# Designing a nanobody against SUFU

The target is Suppressor of fused protein (SUFU) from Actinomycetes.

Target sequence: MTVPEGHGVSPYAELMLCLPADWPLTRLTGLDDDPAGWPLRVLKQVARLPHEYGTWIGEWHSVPNGDPAQPYATDTPFAGVVVTPMLRVPPEARTIAVRSGIRIALLALIPLHPDEIAVKVEHGTDALIEVLDRGRVTELLEPRRRSYA

Starting nanobody, numbered sequentially rather than by an antibody scheme: QVQLVESGGGLVQAGDSLRLSCAASGRTSSIHTVAWFRQAPGKEREFVAAIIPKILLTYYADSVRGRFTISKDNAKNTVNLRMNSLKSEDTAIYYCAAVSTPLGYEINRPEKYDYWGQGTQVTVSS

Here is the predicted structure of the unmutated complex.
């Protein structure tokens, strides 16, 4: 994934989603019919967007699950994601150097409730950041977190 | 063929909000990207914001980030630009533009857009 010049972001990025330790890892297959597999499905879905749509994805871009947005699985209300910096680390640790002159941005996917998505659409990124700050929401997935919209 | 019509322009005071709408007609299912550009007197056409309607992914010029919001209205079949905290330097003719092909990093280049509206004037007084 690469970005336009002048935006202050790395032309290379890795997407990540941090799961709680008790997530059933043997069910992270990406198959559409396993509810516990939705985080991997979302990660793959978002990672394919730059190629599939001839575009780029960076910090604070949001990706709803469809229009209108639908939950990713039967056991989650989350219906979209926002791309964020790694909120639990200092800024200097949010990129890594992998070879001469190349830095990779580490970008997280934070799942969002539909009304949190609506805050960003209607009031912009700063309003969404206030929502996430209110809930102390980070890149660590909390499957049962409530909406803070 | 795609036709684009802007509406919602006008005269406002600094600090006010204004909402522009872009209505598309014709073969709209082929549209890949919709964008707003603006042109102030004596200046070149400048990118403001863009949306990829199928995935609702949005892009903004640095000068408007945090103040402007581009969105899709499915009920009215429009792409809207909500402009908050307007400044005198936002005074311009605002144009809606569309293209049927992916633009990648060229999303901010007006010469890459195939369809254009006539423009709507936004004037921000101090």
């Amino acid at each position: 994934m690469t970005v336009p010049e002048g935006h202050g972001v790395s032309p290379y990025a890795e997407l990540m989603l941090c799961l709680p330790a008790d997530w059933p890892l043997t069910r992270l297959t990406g198959l559409d019919d396993d509810p516990a597999g939705w985080p991997l499905r979302v990660l793959k879905q978002v990672a394919r967007l730059p190629h599939e749509y001839g575009t780029w994805i960076g910090e604070w871009h949001s990706v709803p699950n469809g229009d209108p947005a639908q939950p990713y699985a039967t056991d989650t209300p989350f219906a979209g994601v926002v791309v964020t910096p790694m909120l639990r680390v200092p800024p200097e640790a949010r990129t890594i150097a992998v070879r001469s002159g190349i830095r990779i941005a580490l970008l997280a996917l934070i799942p969002l409730h539909p009304d949190e998505i609506a805050v960003k659409v209607e009031h912009g990124t700063d309003a969404l950041i206030e929502v996430l700050d209110r809930g102390r929401v980070t890149e660590l997935l909390e499957p049962r977190r409530r909406s803070y919209a | 063929q795609v036709q684009l019509v802007e509406s919602g322009g006008g005269l406002v005071q600094a600090g006010d909000s204004l909402r522009l709408s872009c209505a598309a007609s014709g073969r709209t299912s082929s549209i890949h990207t919709v964008a707003w550009f603006r042109q102030a007197p004596g200046k070149e056409r400048e990118f403001v914001a863009a949306i990829i309607p199928k995935i609702l992914l949005t892009y903004y010029a640095d000068s408007v980030r945090g103040r402007f919001t581009i969105s899709k209205d499915n009920a009215k079949n429009t792409v809207n630009l909500r402009m908050n905290s307007l400044k005198s330097e936002d005074t311009a003719i605002y144009y809606c533009a569309a293209v049927s092909t992916p633009l990648g990093y060229e999303i901010n280049r007006p010469e890459k857009y195939d369809y254009w509206g006539q423009g709507t004037q936004v004037t921000v007084s101090s």

All structures and shifts in binding described here are computed, and none has been checked by experiment.

## CDR3 and CDR1 at the target's Tyr53 and Gly54

Problem: The binder's Gly104, in CDR3, forms a backbone-to-backbone hydrogen bond with Gly54 in a target loop. What does G104F do?

Solution: Predicted affinity decreases sharply, and the starting design remains the template, the best design so far. The candidate cannot be placed reliably on the target. Two backbones this close probably leave little room for a ring.

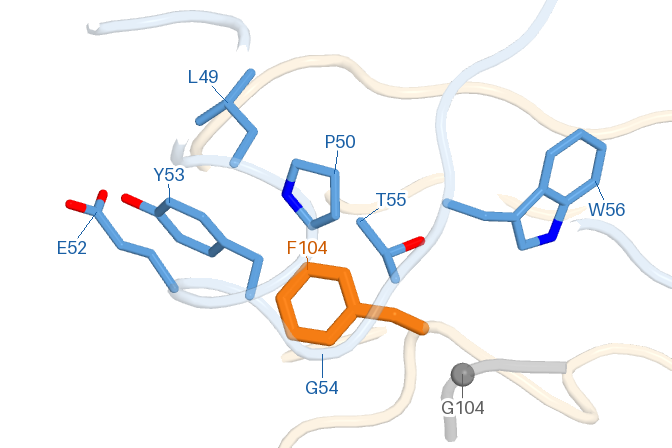
G104F laid onto the earlier design's pose near the target's Tyr53, Gly54 and Thr55, with the old side chain gray, the new one orange and target residues blue. Only one of the repeated predictions is pictured each time, with dashes for its possible hydrogen bonds; the text follows the consensus of the predictions, so the two can differ.

Problem: In CDR1, the binder's His32 hydrogen-bonds to the backbone of Tyr53, in a target helix. How does H32G fare?

Solution: It ranks far worse and is dropped. No dependable pose emerges. Glycine has no side chain to make that bond, and it may also loosen the loop.

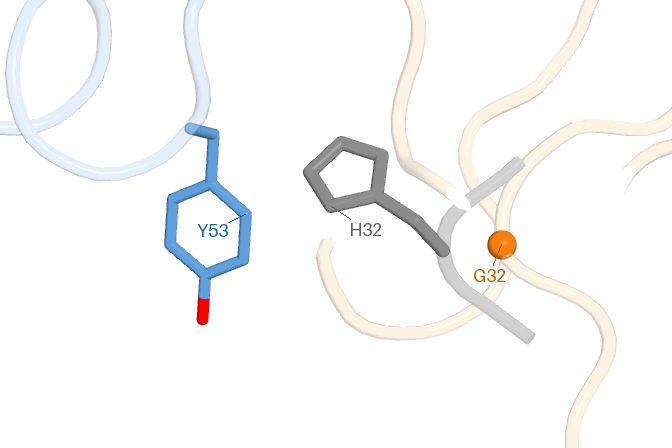
H32G beside the target's Tyr53.

Problem: H32F puts a different ring in place of the histidine that bonds to the target's Tyr53. What follows?

Solution: Predicted binding is reduced, so His32 stays. The pose is again uncertain. Phenylalanine costs less than glycine, suggesting that bulk helps but cannot replace a ring nitrogen's hydrogen bond.

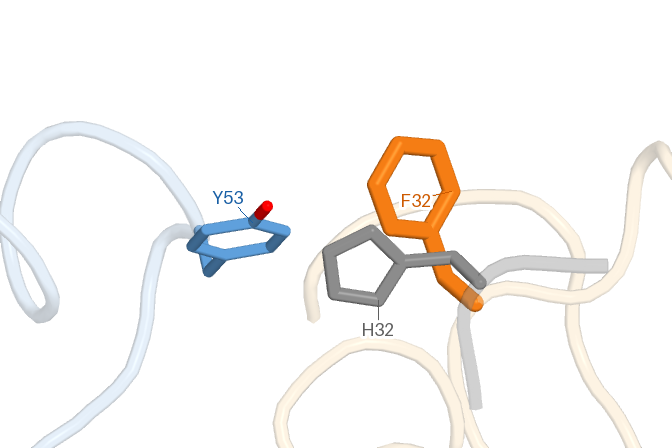
H32F beside the target's Tyr53.

## CDR2 and CDR3 around the target's 54–56 loop

Problem: The binder's Tyr59, in CDR2, rests against the target's Trp56 and His61, and hydrogen-bonds to Thr55 and the Trp56 backbone. What happens with Y59F?

Solution: Predicted affinity increases, and this candidate becomes the template. Phe59 keeps both packing contacts but gives up the hydrogen bonds, and the binder's Thr58 loses a backbone bond to His61. The contacts alone do not explain the gain. Perhaps the hydroxyl's bonds fail to repay the cost of removing it from water.

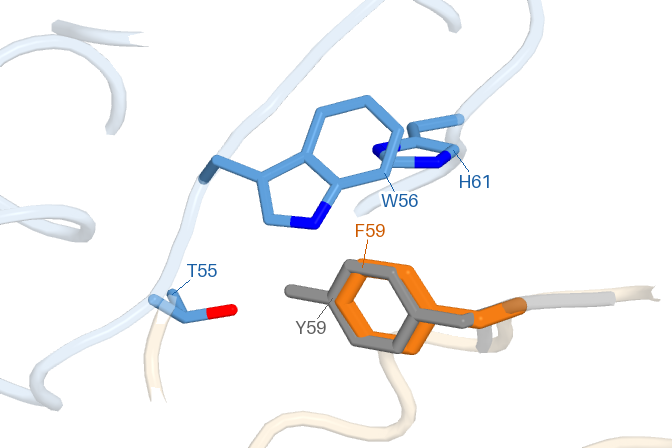
Y59F among the target's Thr55, Trp56 and His61.

Problem: In CDR3, Pro102 lies against the target's Tyr53 and Gly54, while Leu103 only grazes Gly54. What do P102L and L103S do together?

Solution: The pair ranks much worse and is discarded. With no trustworthy pose, the cause is unclear. Losing proline's rigidity could disturb the nearby Gly104 bond, but either change may be responsible.

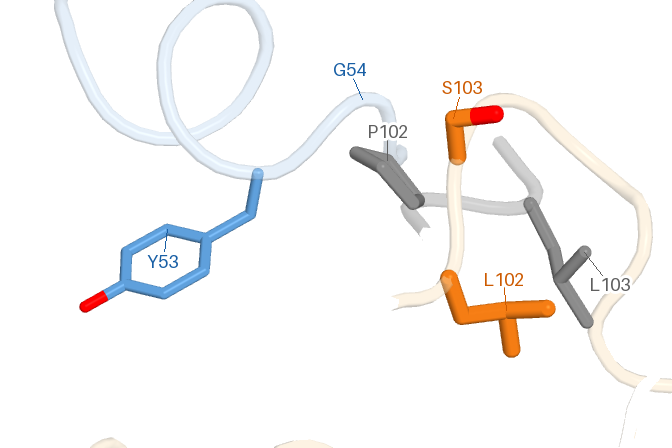
P102L and L103S near the target's Tyr53 and Gly54.

Problem: The template's Phe59 sits against the target's Trp56 and His61. What is the effect of F59I?

Solution: Predicted binding is greatly reduced, and Phe59 stays. The candidate finds no convincing placement. Isoleucine is hydrophobic too, so the likely shortfall is shape: a branched chain offers no flat face to two aromatic neighbours.

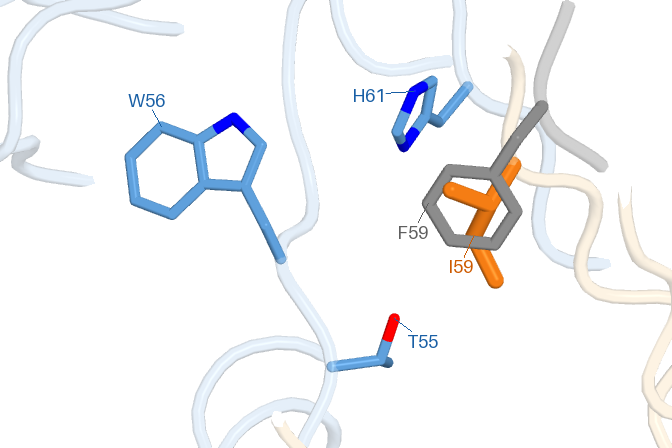
F59I near the target's Thr55, Trp56 and His61.

Problem: Neither Ile107 nor Arg109 in CDR3 is in consistent contact with the target. What comes of I107E with R109K?

Solution: Predicted affinity increases substantially, and both changes join Y59F in the template. Glu107 now packs against the target's Trp56 and hydrogen-bonds to it, while Lys109 makes no lasting contact. Glutamate can lay its carbon chain along a tryptophan and accept a bond from the ring NH. That makes it the likelier contributor, though neither change is tested alone.

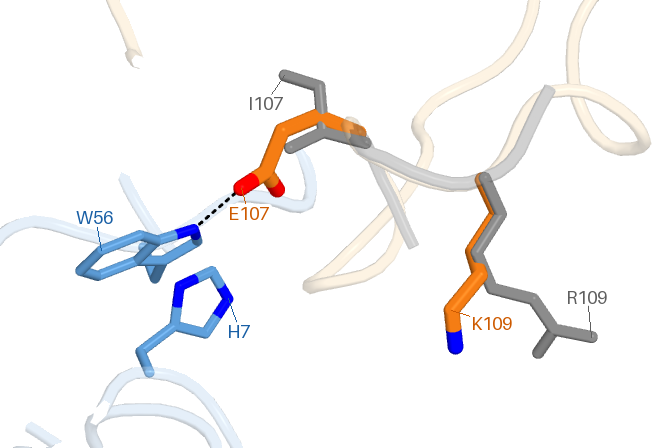
I107E and R109K with the target's His7 and Trp56.

Problem: In CDR2, Leu56 touches the target's Pro64 and Asp67, and Phe59 touches Trp56 and His61. How does L56S combined with F59Y rank?

Solution: Far worse, so the template holds. Tyr59 regains its hydrogen bonds to Thr55 and the Trp56 backbone. Ser56 reaches Pro64 but no longer Asp67, and the binder's framework Arg82 loses a bond to the backbone of the target's Glu122. Both the smaller side chain at 56 and the restored hydroxyl could contribute.

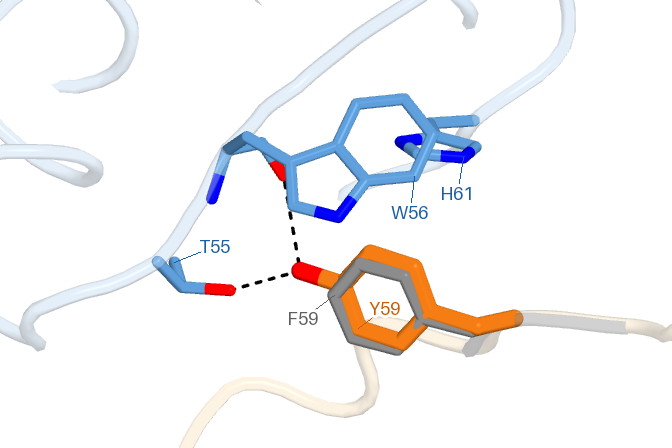
F59Y, one of the two changes, with the target's Thr55, Trp56 and His61.

Problem: Phe59 still packs against the target's Trp56 and His61, but the template now has Glu107 on Trp56 as well. What does F59I do in this setting?

Solution: Predicted affinity again decreases steeply, and the change is rejected. No reliable pose is found, so the added CDR3 contact apparently cannot make up for the missing ring.

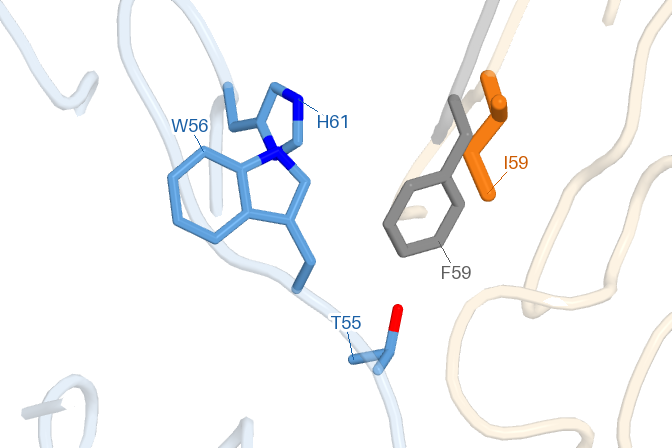
F59I beside the target's Thr55, Trp56 and His61.

Problem: Tyr105 in CDR3 hydrogen-bonds to the side chain and backbone of the target's Thr2, and packs against Thr2, Val3, Pro4 and Trp56. Phe59 meets Trp56 and His61. What about F59D together with Y105A?

Solution: This candidate ranks far below the template and is set aside, with its placement unresolved. It removes two rings from Trp56 and puts a charge where nonpolar packing seems preferred. Either change could account for the loss.

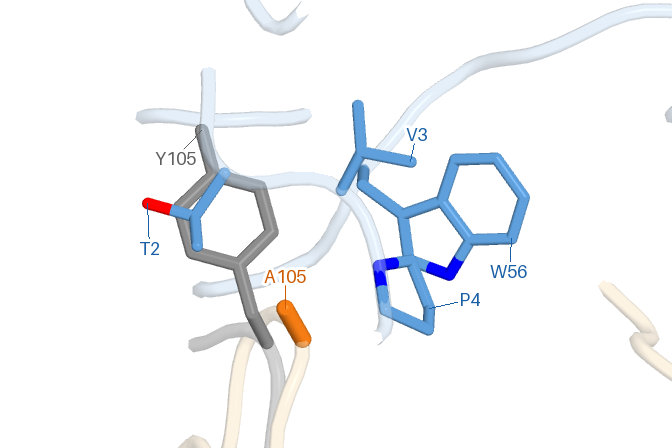
Y105A, one of the two changes, near the target's Thr2, Val3, Pro4 and Trp56.

## CDR2 along the target's helix and strand

Problem: The binder's Ile55 nestles against Leu49 and Tyr53 on a target helix, while Thr58 brushes His61 and Lys120. How do I55Y and T58D fare together?

Solution: Predicted binding is strongly reduced, and neither change is kept. There is no credible pose to inspect. Tyrosine may be too large for the helix patch, or aspartate may pay for partial burial despite the nearby lysine.

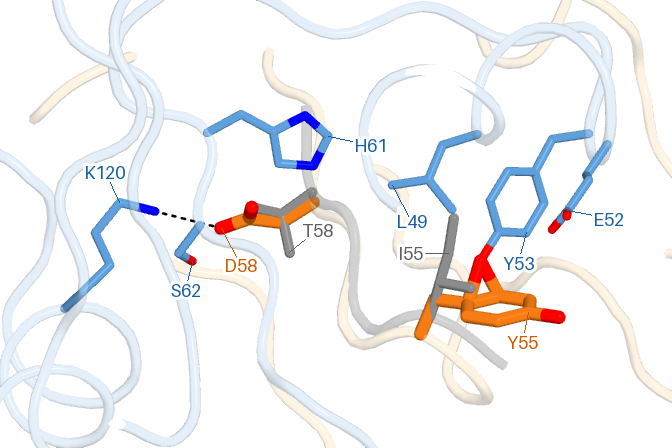
I55Y and T58D with target residues including Leu49, Tyr53, His61 and Lys120.

Problem: The binder's Ile52 packs against the target's Thr55, and Lys54 makes only glancing contact with Tyr53. What follows from I52M and K54R?

Solution: The candidate ranks much worse, leaving the template as it is. Met52 and Arg54 make the same contacts as before. Elsewhere, Tyr105 gains contact with Thr55, and Ile55 loses the target's Leu49. A shift in CDR2 packing may matter, but these small differences hardly explain so large a drop.

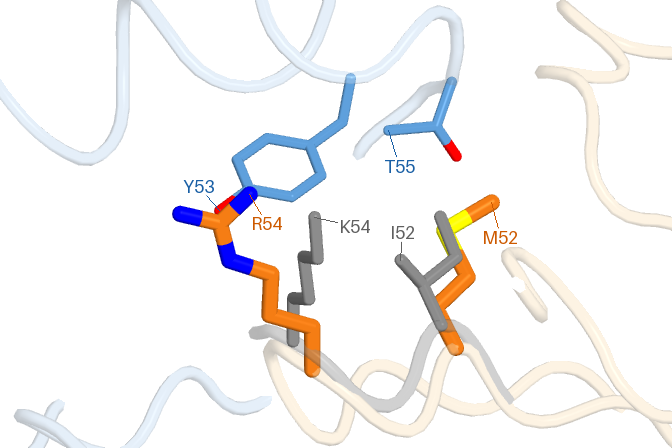
I52M and K54R beside the target's Tyr53 and Thr55.

Problem: With Phe59 lying against the target's Trp56 and His61, what does F59Y do on its own?

Solution: Predicted affinity decreases, so phenylalanine stays. Tyr59 keeps the packing and restores both hydrogen bonds, showing again that extra bonds need not help. The loss is milder than when L56S accompanies it, which suggests that the serine carries its own cost.

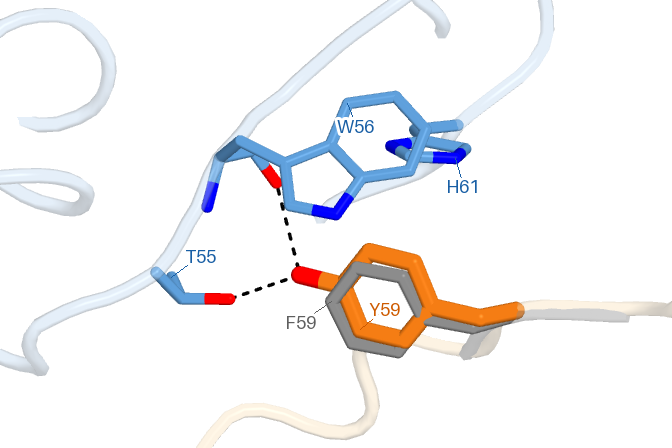
F59Y with the target's Thr55, Trp56 and His61.

## CDR3 and CDR2 at the target's N-terminus, Gly54 and His61

Problem: The binder's Gly104 bonds to the backbone of the target's Gly54, and Asn108 just skims His7. What do G104A and N108Y do?

Solution: Predicted binding is greatly reduced, and both changes are dropped. Ala104 keeps the backbone bond, Tyr108 only grazes the target's Glu5, and Glu107 stops packing against Trp56. Even a methyl group at 104 may strain CDR3, though the new tyrosine could equally be displacing the loop.

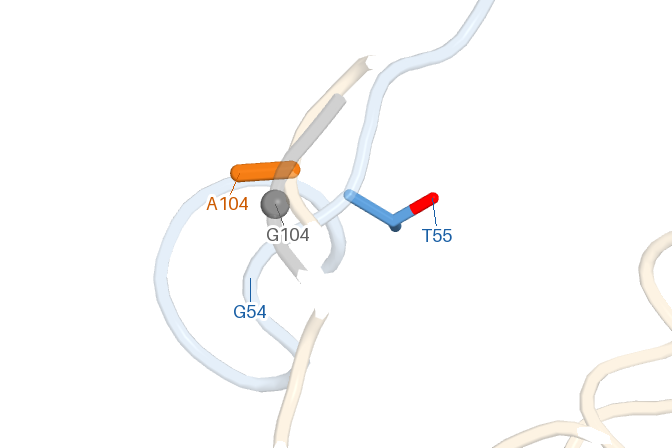
G104A, one of the two changes, beside the target's Gly54 and Thr55.

Problem: The binder's Leu57 leans on the target's His61, while Tyr105 bonds to Thr2 and covers Val3, Pro4 and Trp56. How does L57M with Y105F turn out?

Solution: It ranks far worse, yields no dependable pose and is not kept. Phe105 lacks the hydroxyl that bonds to Thr2, and methionine is more flexible than leucine, so either could be the cause. A tyrosine-to-phenylalanine swap that helps at 59 cannot be assumed to help elsewhere.

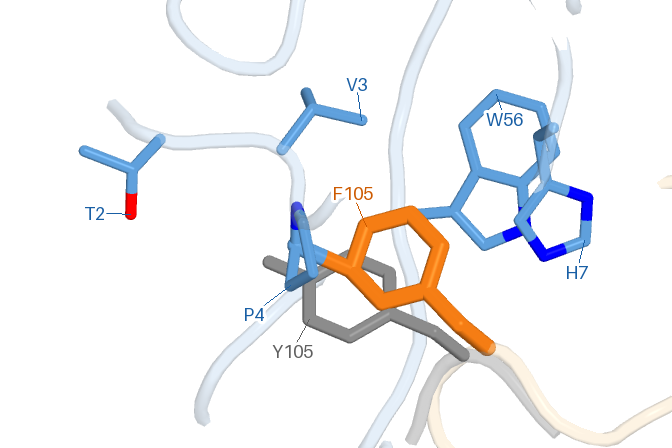
Y105F, one of the two changes, with the target's Thr2, Val3, Pro4, His7 and Trp56.

## What SUFU wants from a binder

The best design carries Y59F, I107E and R109K. It ranks far better than the start, and its predicted interface is moderately confident.

Final sequence: QVQLVESGGGLVQAGDSLRLSCAASGRTSSIHTVAWFRQAPGKEREFVAAIIPKILLTFYADSVRGRFTISKDNAKNTVNLRMNSLKSEDTAIYYCAAVSTPLGYEENKPEKYDYWGQGTQVTVSS

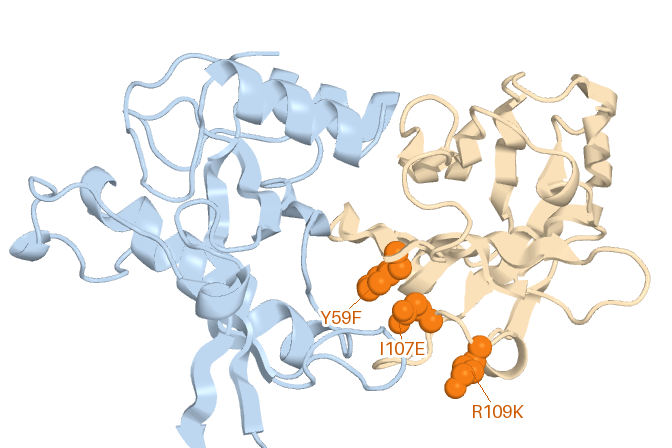
The whole final complex, with the target pale blue, the binder pale orange and side chains that differ from the start as orange spheres.

The predictions favor surrounding the target's Trp56 with three binder side chains. Position 59 prefers an aromatic ring without a hydroxyl, which also meets His61. Tyr105 bridges Trp56 and the N-terminus, and Glu107 adds packing and a hydrogen bond. The evidence for these last two comes only from paired changes.

At the target's Tyr53 and Gly54, the predictions favor histidine at 32 for its hydrogen bond and glycine at 104 for close backbone approach, with Pro102 alongside. In CDR2, aliphatic Ile52, Ile55, Leu56 and Leu57 cover the target's Thr55, Leu49 and Tyr53, Pro64, and His61, respectively. The framework adds modelled polar contacts that no candidate changes directly: Lys72 and Asn74 to Asp67, and Arg82 to Glu122.

The changes to avoid are bulk at 104, loss of the histidine at 32, loss of the ring at 59 and probably a small polar residue at 56. Even conservative swaps in CDR2 deserve caution, and an added hydrogen bond does not by itself mean higher predicted affinity.